# Swapping loop residues on an antibody against a ferredoxin

The starting design is an antibody Fv that sits mainly along one helical stretch of its target, a ferredoxin from the TACK group of archaea. The structures and outcomes here come from computational prediction, so real binding could differ.

Target sequence: MLEKQFNPEMLYNRVVHFYIDKKGFSKDKANKIAQSVVQKEAIRRICKNEECKHFSHDHVRNAETCLVDNCGCNEFTK

Starting design: VH: EVQLVESGGGLVQPGGSLRLSCAASGFRVFIFPIHWVRQSPGKGLEWVARINLLLGSTRYADSVKGRFTISADTSKNTAYLQMNSLRAEDTAIYYCSRDLDDEVDYLEYWGQGTLVTVSS VL: DIQMTQSPILLSASVGDRVTITCRASQDIDDELAWYQQRTNGSPRLLIYSASKLQSGVPSRFSGSRSGTDFTLTISSLQPEDEADYYCQQSESSSLTFGAGTKVEIK

Here is the predicted structure of the unmutated complex.
């Protein structure tokens, strides 16, 4: 299954609007939650290969060879 | 292992400028917010600035707005604090710090600090 | 800005004593408070986050609690290595603020 491309700013904005509009949180609290959500998602998407550390979407089919210049990683490591 | 190493501190005249560096290892500065926090005998611990490259945002304490600029160079995995129009009250040990993995604005990792002395 | 009022400024106690440090926020900050330890010549070390959550690697003799806008750091049995300065920090606002600190000395 192909994973959707990660857009941190779009995710951030969606989370902020949800907590303000649906949960009635203050802007400051919603911003903090959104920052945390985006941070957690970024960490989940980072290749754990010590010589890589690039996003899953930088890998062929989000799983194979990393396409970042001068990266020797051949497999996304969870 | 996460490490942060500050450098660039020194003696500078009032009105002068200095650039501090925060070299990071064990994580990418693009992913995690980097903070600058300073410490002086008169004011204790004082948060200075934060950069979040992932979200493209910066934030400054009111005491340094317009004089200090936080930035980062992802190719060097290094954050910077450009300090202009320095004043005696800016004399402090300057730390860089990184948040917890899962919680923002709780400072888990700290460097050893670099001393900035502003004196005539 | 949210003001963090920390007390006492100086605390002198014996090994084995129960030590309590208090921090009061000038407004509601929910649970968004951290406690830091700083030993002589050292960098700050995160002890407690979210008012009561013990950070990994921190001894269980440290605990944090909240009552409204009053926050407490407790050391259940003071050890020699606990001689340090202790700071609270609010994380509710995007502009972080610290308490003035409490120096804990061993008698």
């Amino acid at each position: 299954m192909l994973e959707k491309q990660f857009n941190p700013e779009m995710l951030y904005n969606r989370v902020v609007h949800f907590y303000i509009d649906k949960k009635g949180f203050s802007k400051d609290k919603a911003n903090k939650i959104a920052q945390s959500v985006v941070q957690k998602e970024a960490i989940r998407r980072i290749c754990k290969n010590e010589e890589c550390k690039h996003f899953s979407h930088d890998h062929v089919r989000n799983a194979e060879t990393c396409l970042v210049d001068n990266c020797g990683c051949n497999e996304f490591t969870k | 292992e996460v490490q942060l190493v500050e450098s660039g501190g020194g003696l500078v005249q009032p009105g002068g400028s200095l650039r501090l560096s925060c070299a990071a290892s064990g994580f990418r500065v693009f992913i995690f917010p980097i903070h600058w926090v300073r410490q002086s005998p008169g004011k204790g611990l004082e948060w200075v600035a934060r950069i979040n490259l992932l979200l493209g945002s910066t934030r400054y304490a009111d005491s340094v707005k317009g004089r200090f600029t936080i930035s980062a160079d992802t190719s060097k995995n290094t954050a910077y604090l450009q300090m202009n129009s320095l004043r005696a009250e800016d004399t402090a040990i300057y730390y860089c710090s990184r948040d917890l993995d899962d919680e923002v604005d709780y400072l888990e990792y700290w460097g050893q600090g670099t001393l900035v002395t502003v004196s005539s | 800005d949210i003001q963090m009022t920390q007390s006492p400024i100086l605390l002198s106690a014996s090994v084995g004593d129960r030590v309590t440090i208090t921090c009061r926020a000038s407004q509601d900050i929910d649970d968004e408070l951290a406690w830091y330890q700083q030993r002589t010549n050292g960098s700050p070390r995160l002890l407690i986050y979210s008012a009561s959550k013990l950070q990994s690697g921190v001894p269980s003799r440290f605990s944090g609690s909240r009552s409204g806008t009053d926050f407490t750091l407790t050391i259940s049995s003071l050890q020699p290595e606990d001689e340090a300065d202790y700071y609270c920090q609010q994380s509710e606002s995007s502009s972080l603020t610290f308490g003035a600190g409490t120096k804990v000395e061993i008698k």

H: and L: mark the antibody's heavy and light chains, each numbered sequentially. Residues without a prefix belong to the target.

In CDR-H1, H:R28 meets K53, while H:F30, H:I31 and H:F32 cover F55, I46, I43 and Q39. In CDR-H2, H:L54 and H:L55 share a patch formed by P8, Y12, Q35 and V38. CDR-H3 follows the helix from I43 to K32, and the light chain meets K29 and K32.

Each candidate is built on the baseline, the best design so far, and compared with it.

## H:D101->L/L:S91->E

Problem: What happens with leucine in CDR-H3 and another acid in CDR-L3?

Solution: The candidate ranks lower. H:L101 rests against I43 as the aspartate did, and L:E91 trades a backbone hydrogen bond to K32 for a salt bridge. Elsewhere, H:L55 loses V38, while H:I31 and H:L54 gain contacts. These mixed changes don't clearly explain the drop.

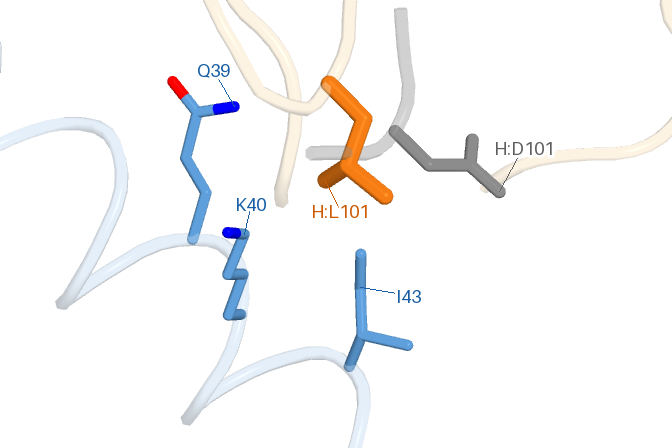
H:D101->L near Q39, K40 and I43, with the old side chain gray, the new one orange and target residues blue. Throughout, dashed lines are the polar contacts of just the one model drawn; the description keeps to bonds found in a majority of the models.

## H:P33->Y/L:E32->D

Problem: How do a ring in CDR-H1 and a shorter acid in CDR-L1 fare?

Solution: The ranking is about level, so the baseline stays. H:Y33 reaches Q35, where proline only grazed Q39. L:D32 forms salt bridges with K29 and K32, whereas glutamate just brushed K32. H:L54 loses V38, however, and the new contacts bring no net benefit.

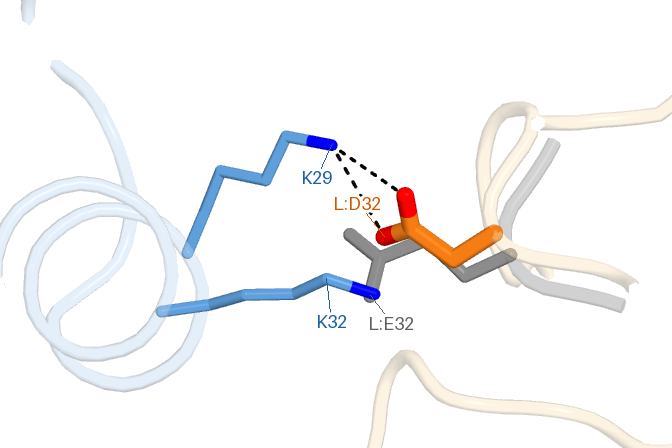
L:E32->D beside K29 and K32.

## H:L54->R/H:V104->P

Problem: Can arginine and proline stand in for two aliphatic residues?

Solution: This pair ranks far lower, and the model cannot place the antibody reliably. H:L54 had rested on P8 and V38, and H:V104 on K32 and Q35. A charge may suit the first patch poorly, or proline may distort CDR-H3.

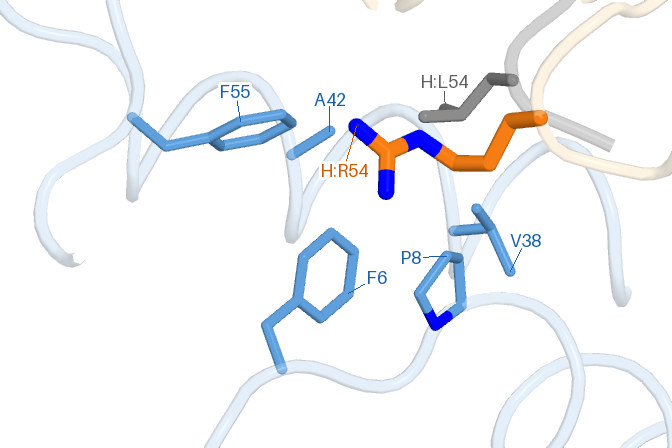
H:L54->R with F6, P8, V38, A42 and F55.

## H:D99->E/H:D102->G/L:S93->T

Problem: What comes of two conservative swaps and a glycine in CDR-H3?

Solution: Together they rank higher and become the baseline. H:G102 keeps the aspartate's backbone hydrogen bond to S36 and adds one to Q39, while H:R50 now bonds to Q35. Neither H:E99 nor L:T93 holds a lasting contact. Glycine may let the loop settle against the helix, though its effect is not isolated.

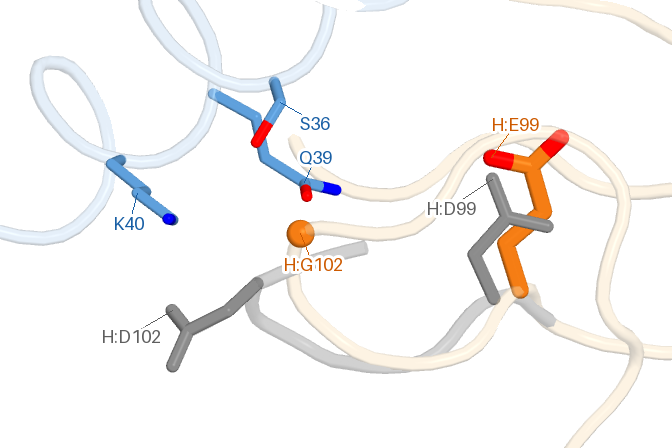
H:D102->G and H:D99->E near S36, Q39 and K40.

## H:F30->Y/L:E92->Q

Problem: Does adding a hydroxyl and removing a charge matter?

Solution: The rank hardly moves, and neither swap is kept. H:Y30 lies against F55 just as phenylalanine did. L:Q92 retains the hydrogen bond to K32, which uses the backbone and so needs no acidic side chain.

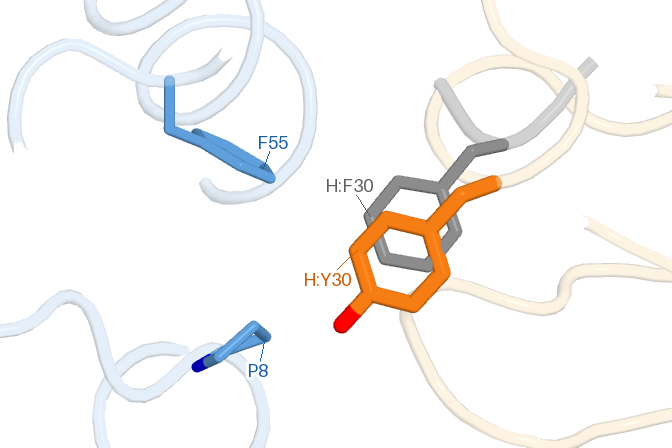
H:F30->Y beside P8 and F55.

## H:L54->S/H:L55->G

Problem: What if both CDR-H2 leucines shrink?

Solution: The design ranks much lower. The leucines covered P8, Y12, Q35, V38 and A42. Serine only skims the patch, and glycine scarcely reaches Y12. H:G102 also loses its bond to S36. The loss of buried nonpolar surface is a likely cause.

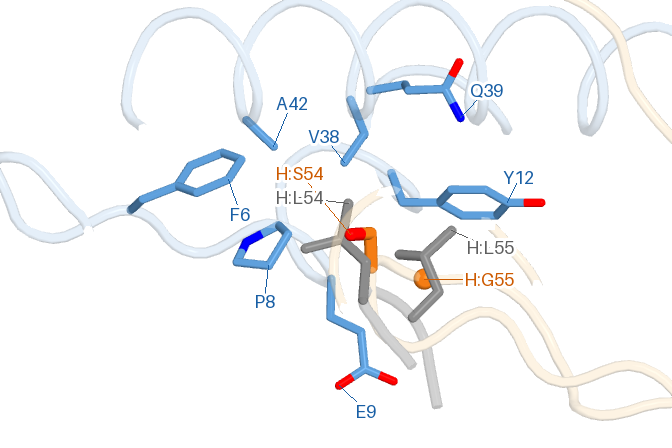
H:L54->S and H:L55->G with P8, Y12, V38 and A42.

## H:F32->I/H:L54->W/L:E92->P

Problem: How does the interface take isoleucine in CDR-H1, tryptophan in CDR-H2 and proline in CDR-L3?

Solution: The trio ranks lower. H:I32 keeps I43 but gives up Q39. H:W54 gains Y12 and Q35 while leaving A42, and L:P92 loses the backbone bond to K32. H:F30 and H:I31 shed contacts too, suggesting a disturbed CDR-H1 fit.

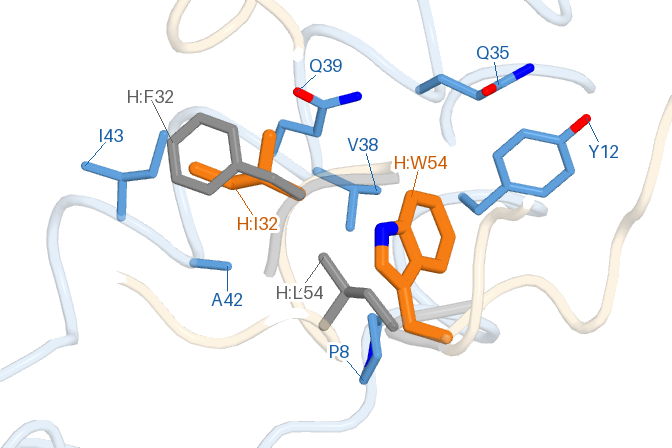
H:L54->W and H:F32->I near P8, Y12, V38, Q39 and I43.

## H:R28->L/H:I31->M/H:L55->R

Problem: What follows when an arginine leaves CDR-H1, another enters CDR-H2, and isoleucine becomes methionine?

Solution: The candidate ranks far lower, with no dependable binding arrangement predicted. H:R28 had met K53, H:I31 had nestled among A42, I43, I46 and F55, and H:L55 had covered the Y12 patch. With all three changed, the cause is unresolved.

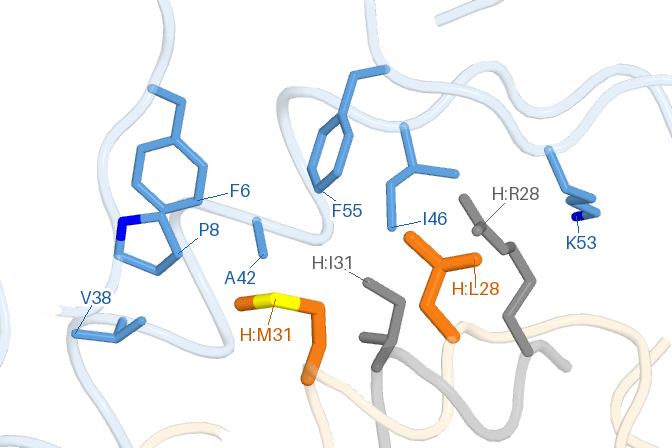
H:I31->M and H:R28->L near A42, I46, K53 and F55.

## H:F32->Y/H:L55->F

Problem: What do slightly larger side chains do at these heavy-chain sites?

Solution: They rank lower. H:Y32 still touches Q39 and I43, and H:F55 keeps the leucine's partners. Next door, though, H:L54 comes away from P8 and V38, perhaps because the new ring crowds their shared patch.

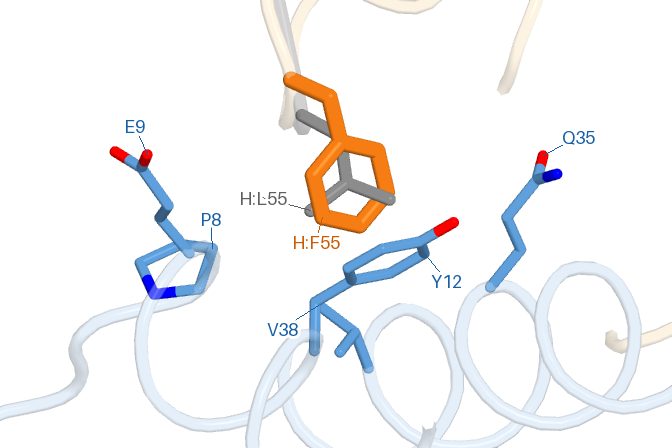
H:L55->F with P8, E9, Y12, Q35 and V38.

## H:D101->E/L:S91->A

Problem: How about a longer acid in CDR-H3 and alanine in CDR-L3?

Solution: This candidate ranks higher, and both swaps carry forward. The baseline's H:D101 only brushed Q39 and I43, whereas glutamate rests against I43, plausibly thanks to its extra methylene. L:A91 preserves the backbone bond to K32. Either swap could account for the gain.

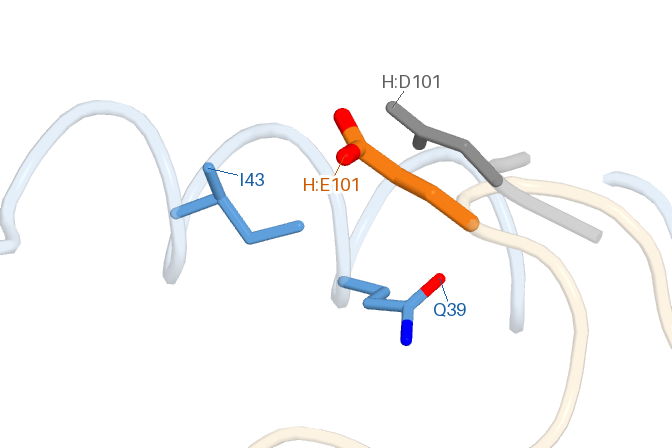
H:D101->E beside Q39 and I43.

## H:L100->R/L:E92->L

Problem: What happens when CDR-H3 gains a charge and CDR-L3 loses one?

Solution: The pair ranks higher and becomes the baseline. L:E92 sat near the similarly charged D28. Leucine gives up its backbone bond to K32 but lies against D28 and K29, while L:D31 and L:E32 gain salt bridges to K29. H:R100 has no persistent contact, where leucine grazed Q39. Relieved repulsion may contribute, but neutral glutamine did not help earlier, so the new packing or the arginine probably matters too.

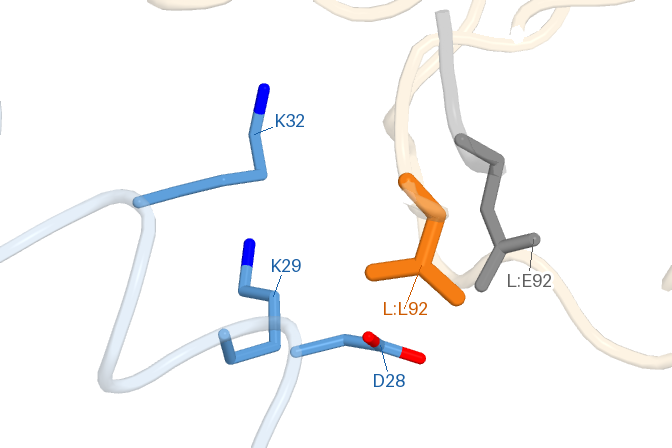
L:E92->L with D28, K29 and K32.

## H:F32->L/H:V104->L/L:E32->W

Problem: Can two leucines and a tryptophan take over along the helix?

Solution: The result ranks far lower. H:L32 loses I43, and H:L104 shifts its side-chain contacts from K32 toward S36 and Q39. L:W32 touches K29 and K32 but cannot form glutamate's salt bridges. Other acids pair with those lysines, apparently without making up for the losses.

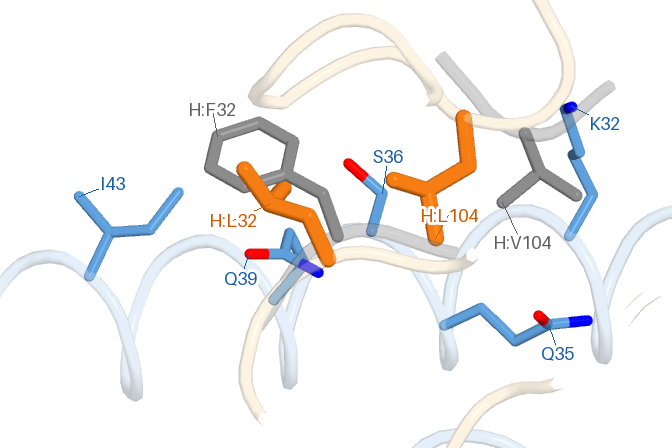
H:V104->L and H:F32->L along K32, Q35, S36, Q39 and I43.

## H:R28->G/H:L55->R/L:E32->W

Problem: What do glycine in CDR-H1, arginine in CDR-H2 and tryptophan in CDR-L1 do together?

Solution: They rank well below the baseline, a large drop. H:G28 lets go of K53. H:R55 finds a salt bridge with E9 and keeps Y12, but abandons P8, Q35 and V38. L:W32 again replaces charge pairing with packing. The new bridge seems a poor exchange for so much.

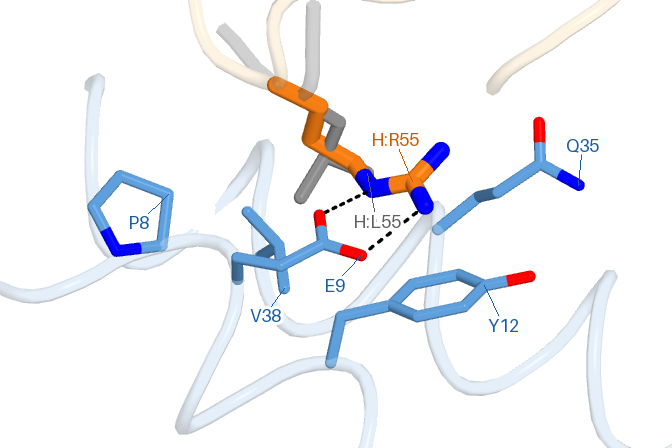
H:L55->R with P8, E9, Y12, Q35 and V38.

## H:E101->I/H:Y106->H/L:E32->R

Problem: How does a charge reversal in CDR-L1 fare alongside two CDR-H3 swaps?

Solution: It ranks much lower, and the predicted placement is too uncertain to read contacts from. Previously, H:E101 met I43, H:Y106 grazed K32, and L:E32 paired with K29 and K32. Repulsion between arginine and those lysines is one plausible cause.

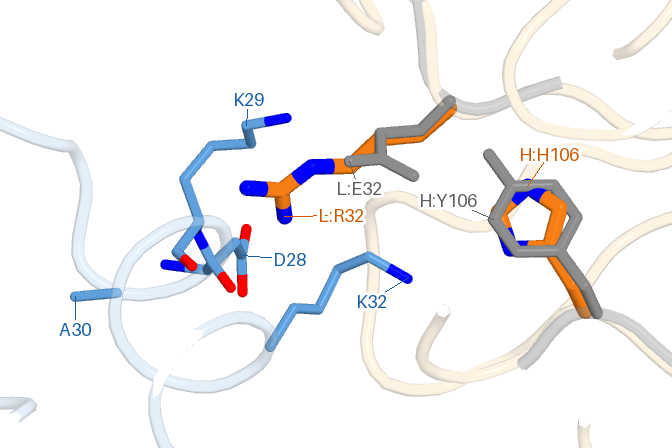
L:E32->R and H:Y106->H, laid onto the baseline's pose, near D28, K29, A30 and K32.

## H:F32->N/L:L92->S

Problem: Can small polar residues replace two hydrophobic ones?

Solution: The candidate ranks lower. H:N32 loses I43 and hardly reaches Q39. L:S92 recovers a backbone bond to K32 but leaves D28 and K29, and the salt bridges from L:D31 and L:E32 to K29 disappear. Both sites may need more nonpolar surface.

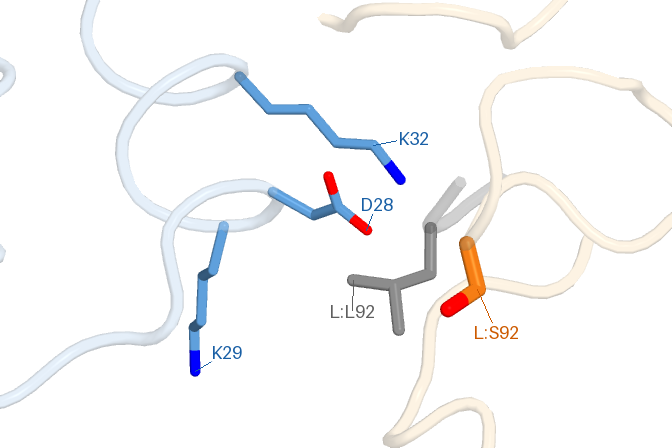
L:L92->S beside D28, K29 and K32.

## H:E101->S/L:E32->D

Problem: What if two glutamates are shortened?

Solution: Together, these swaps rank lower. H:S101 only skims I43. L:D32 keeps the bridge to K29 but loses K32, and L:D31 loses K29. Aspartate reached both lysines in an earlier candidate, so its fit seems to depend on the surrounding residues.

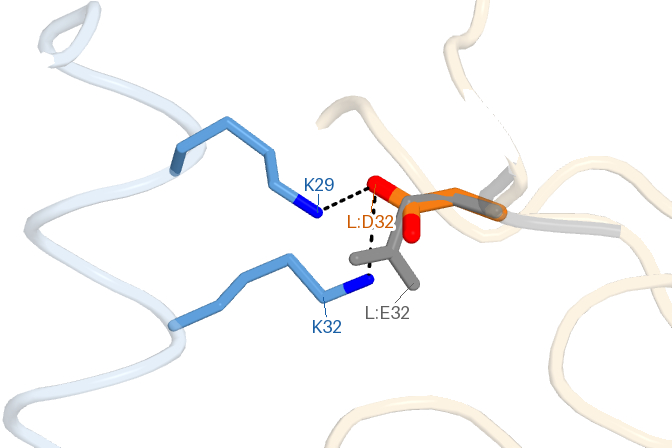
L:E32->D with K29 and K32.

## H:G102->V/L:A91->W

Problem: What does bulk do at two small positions that bond through their backbones?

Solution: The design ranks far lower. H:V102 keeps the bond to S36 but loses the one to Q39. L:W91 retains its bond and adds side-chain contact with K32, yet H:I31, H:V104 and L:D31 lose polar contacts. The added volume may unsettle the loops.

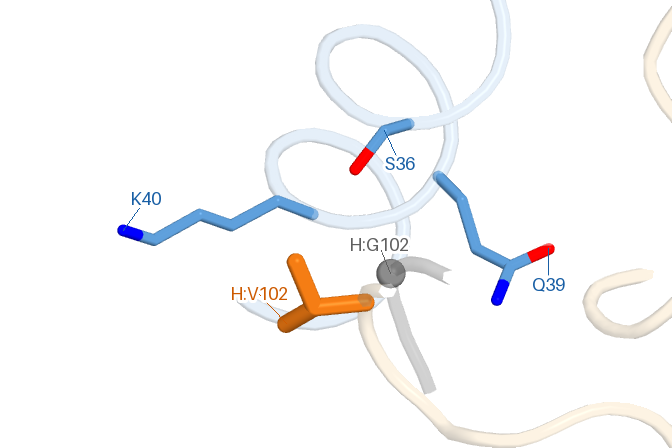
H:G102->V near S36, Q39 and K40.

## H:L55->W/H:G102->Y

Problem: How do large aromatics fare in CDR-H2 and CDR-H3?

Solution: This one ranks lower. H:W55 gains E9 but loses V38. H:Y102 keeps glycine's backbone bonds and adds contact with Q39, K40 and I43. Losing V38 may matter, but the contacts don't fully explain the result.

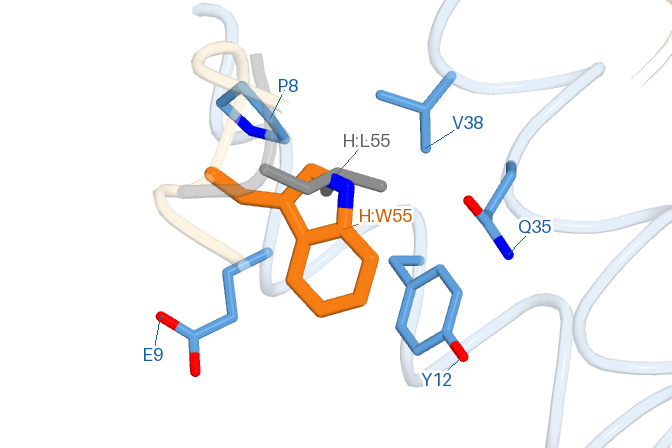
H:L55->W with P8, E9, Y12, Q35 and V38.

## The resulting design

The best design overall carries H:D99->E/H:L100->R/H:D101->E/H:D102->G/L:S91->A/L:E92->L/L:S93->T. It ranks far higher than the start, and its interface is predicted with confidence.

Final design: VH: EVQLVESGGGLVQPGGSLRLSCAASGFRVFIFPIHWVRQSPGKGLEWVARINLLLGSTRYADSVKGRFTISADTSKNTAYLQMNSLRAEDTAIYYCSREREGEVDYLEYWGQGTLVTVSS VL: DIQMTQSPILLSASVGDRVTITCRASQDIDDELAWYQQRTNGSPRLLIYSASKLQSGVPSRFSGSRSGTDFTLTISSLQPEDEADYYCQQALTSSLTFGAGTKVEIK

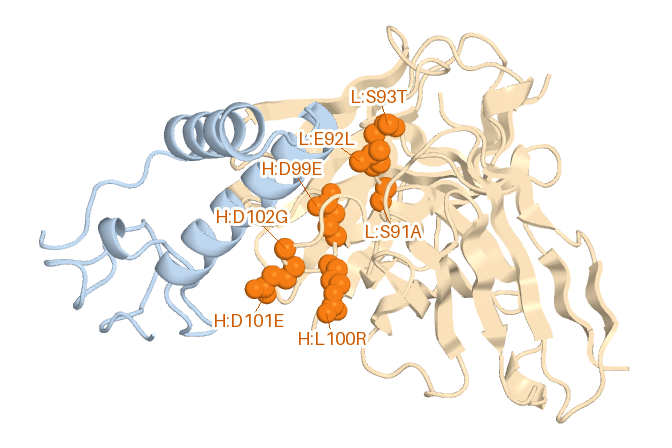
The final complex, with the target pale blue, the antibody pale orange and side chains that differ from the start as orange spheres.

## What this target wants

Because the swaps came in groups, preferences at single positions are inferences.

The predictions favor medium-sized nonpolar side chains over P8, Y12, V38 and A42, supplied by H:L54 and H:L55. Every candidate that made either smaller, aromatic or charged ranks lower. Around I43, I46 and F55, they favor H:I31 and H:F32, with phenylalanine or tyrosine at position H:30.

Along the helix, they favor H:E101 reaching I43, H:V104 beside K32 and Q35, and compact H:G102 and L:A91 making backbone hydrogen bonds. K29 and K32 suit the acids L:D30, L:D31 and L:E32, while nonpolar L:L92 suits the spot beside D28.

The predictions argue against stripping hydrophobic cover, adding bulk at the small positions, or putting tryptophan or arginine in place of L:E32. An extra salt bridge or a larger ring offers no assurance of a higher rank, especially when neighboring contacts are lost.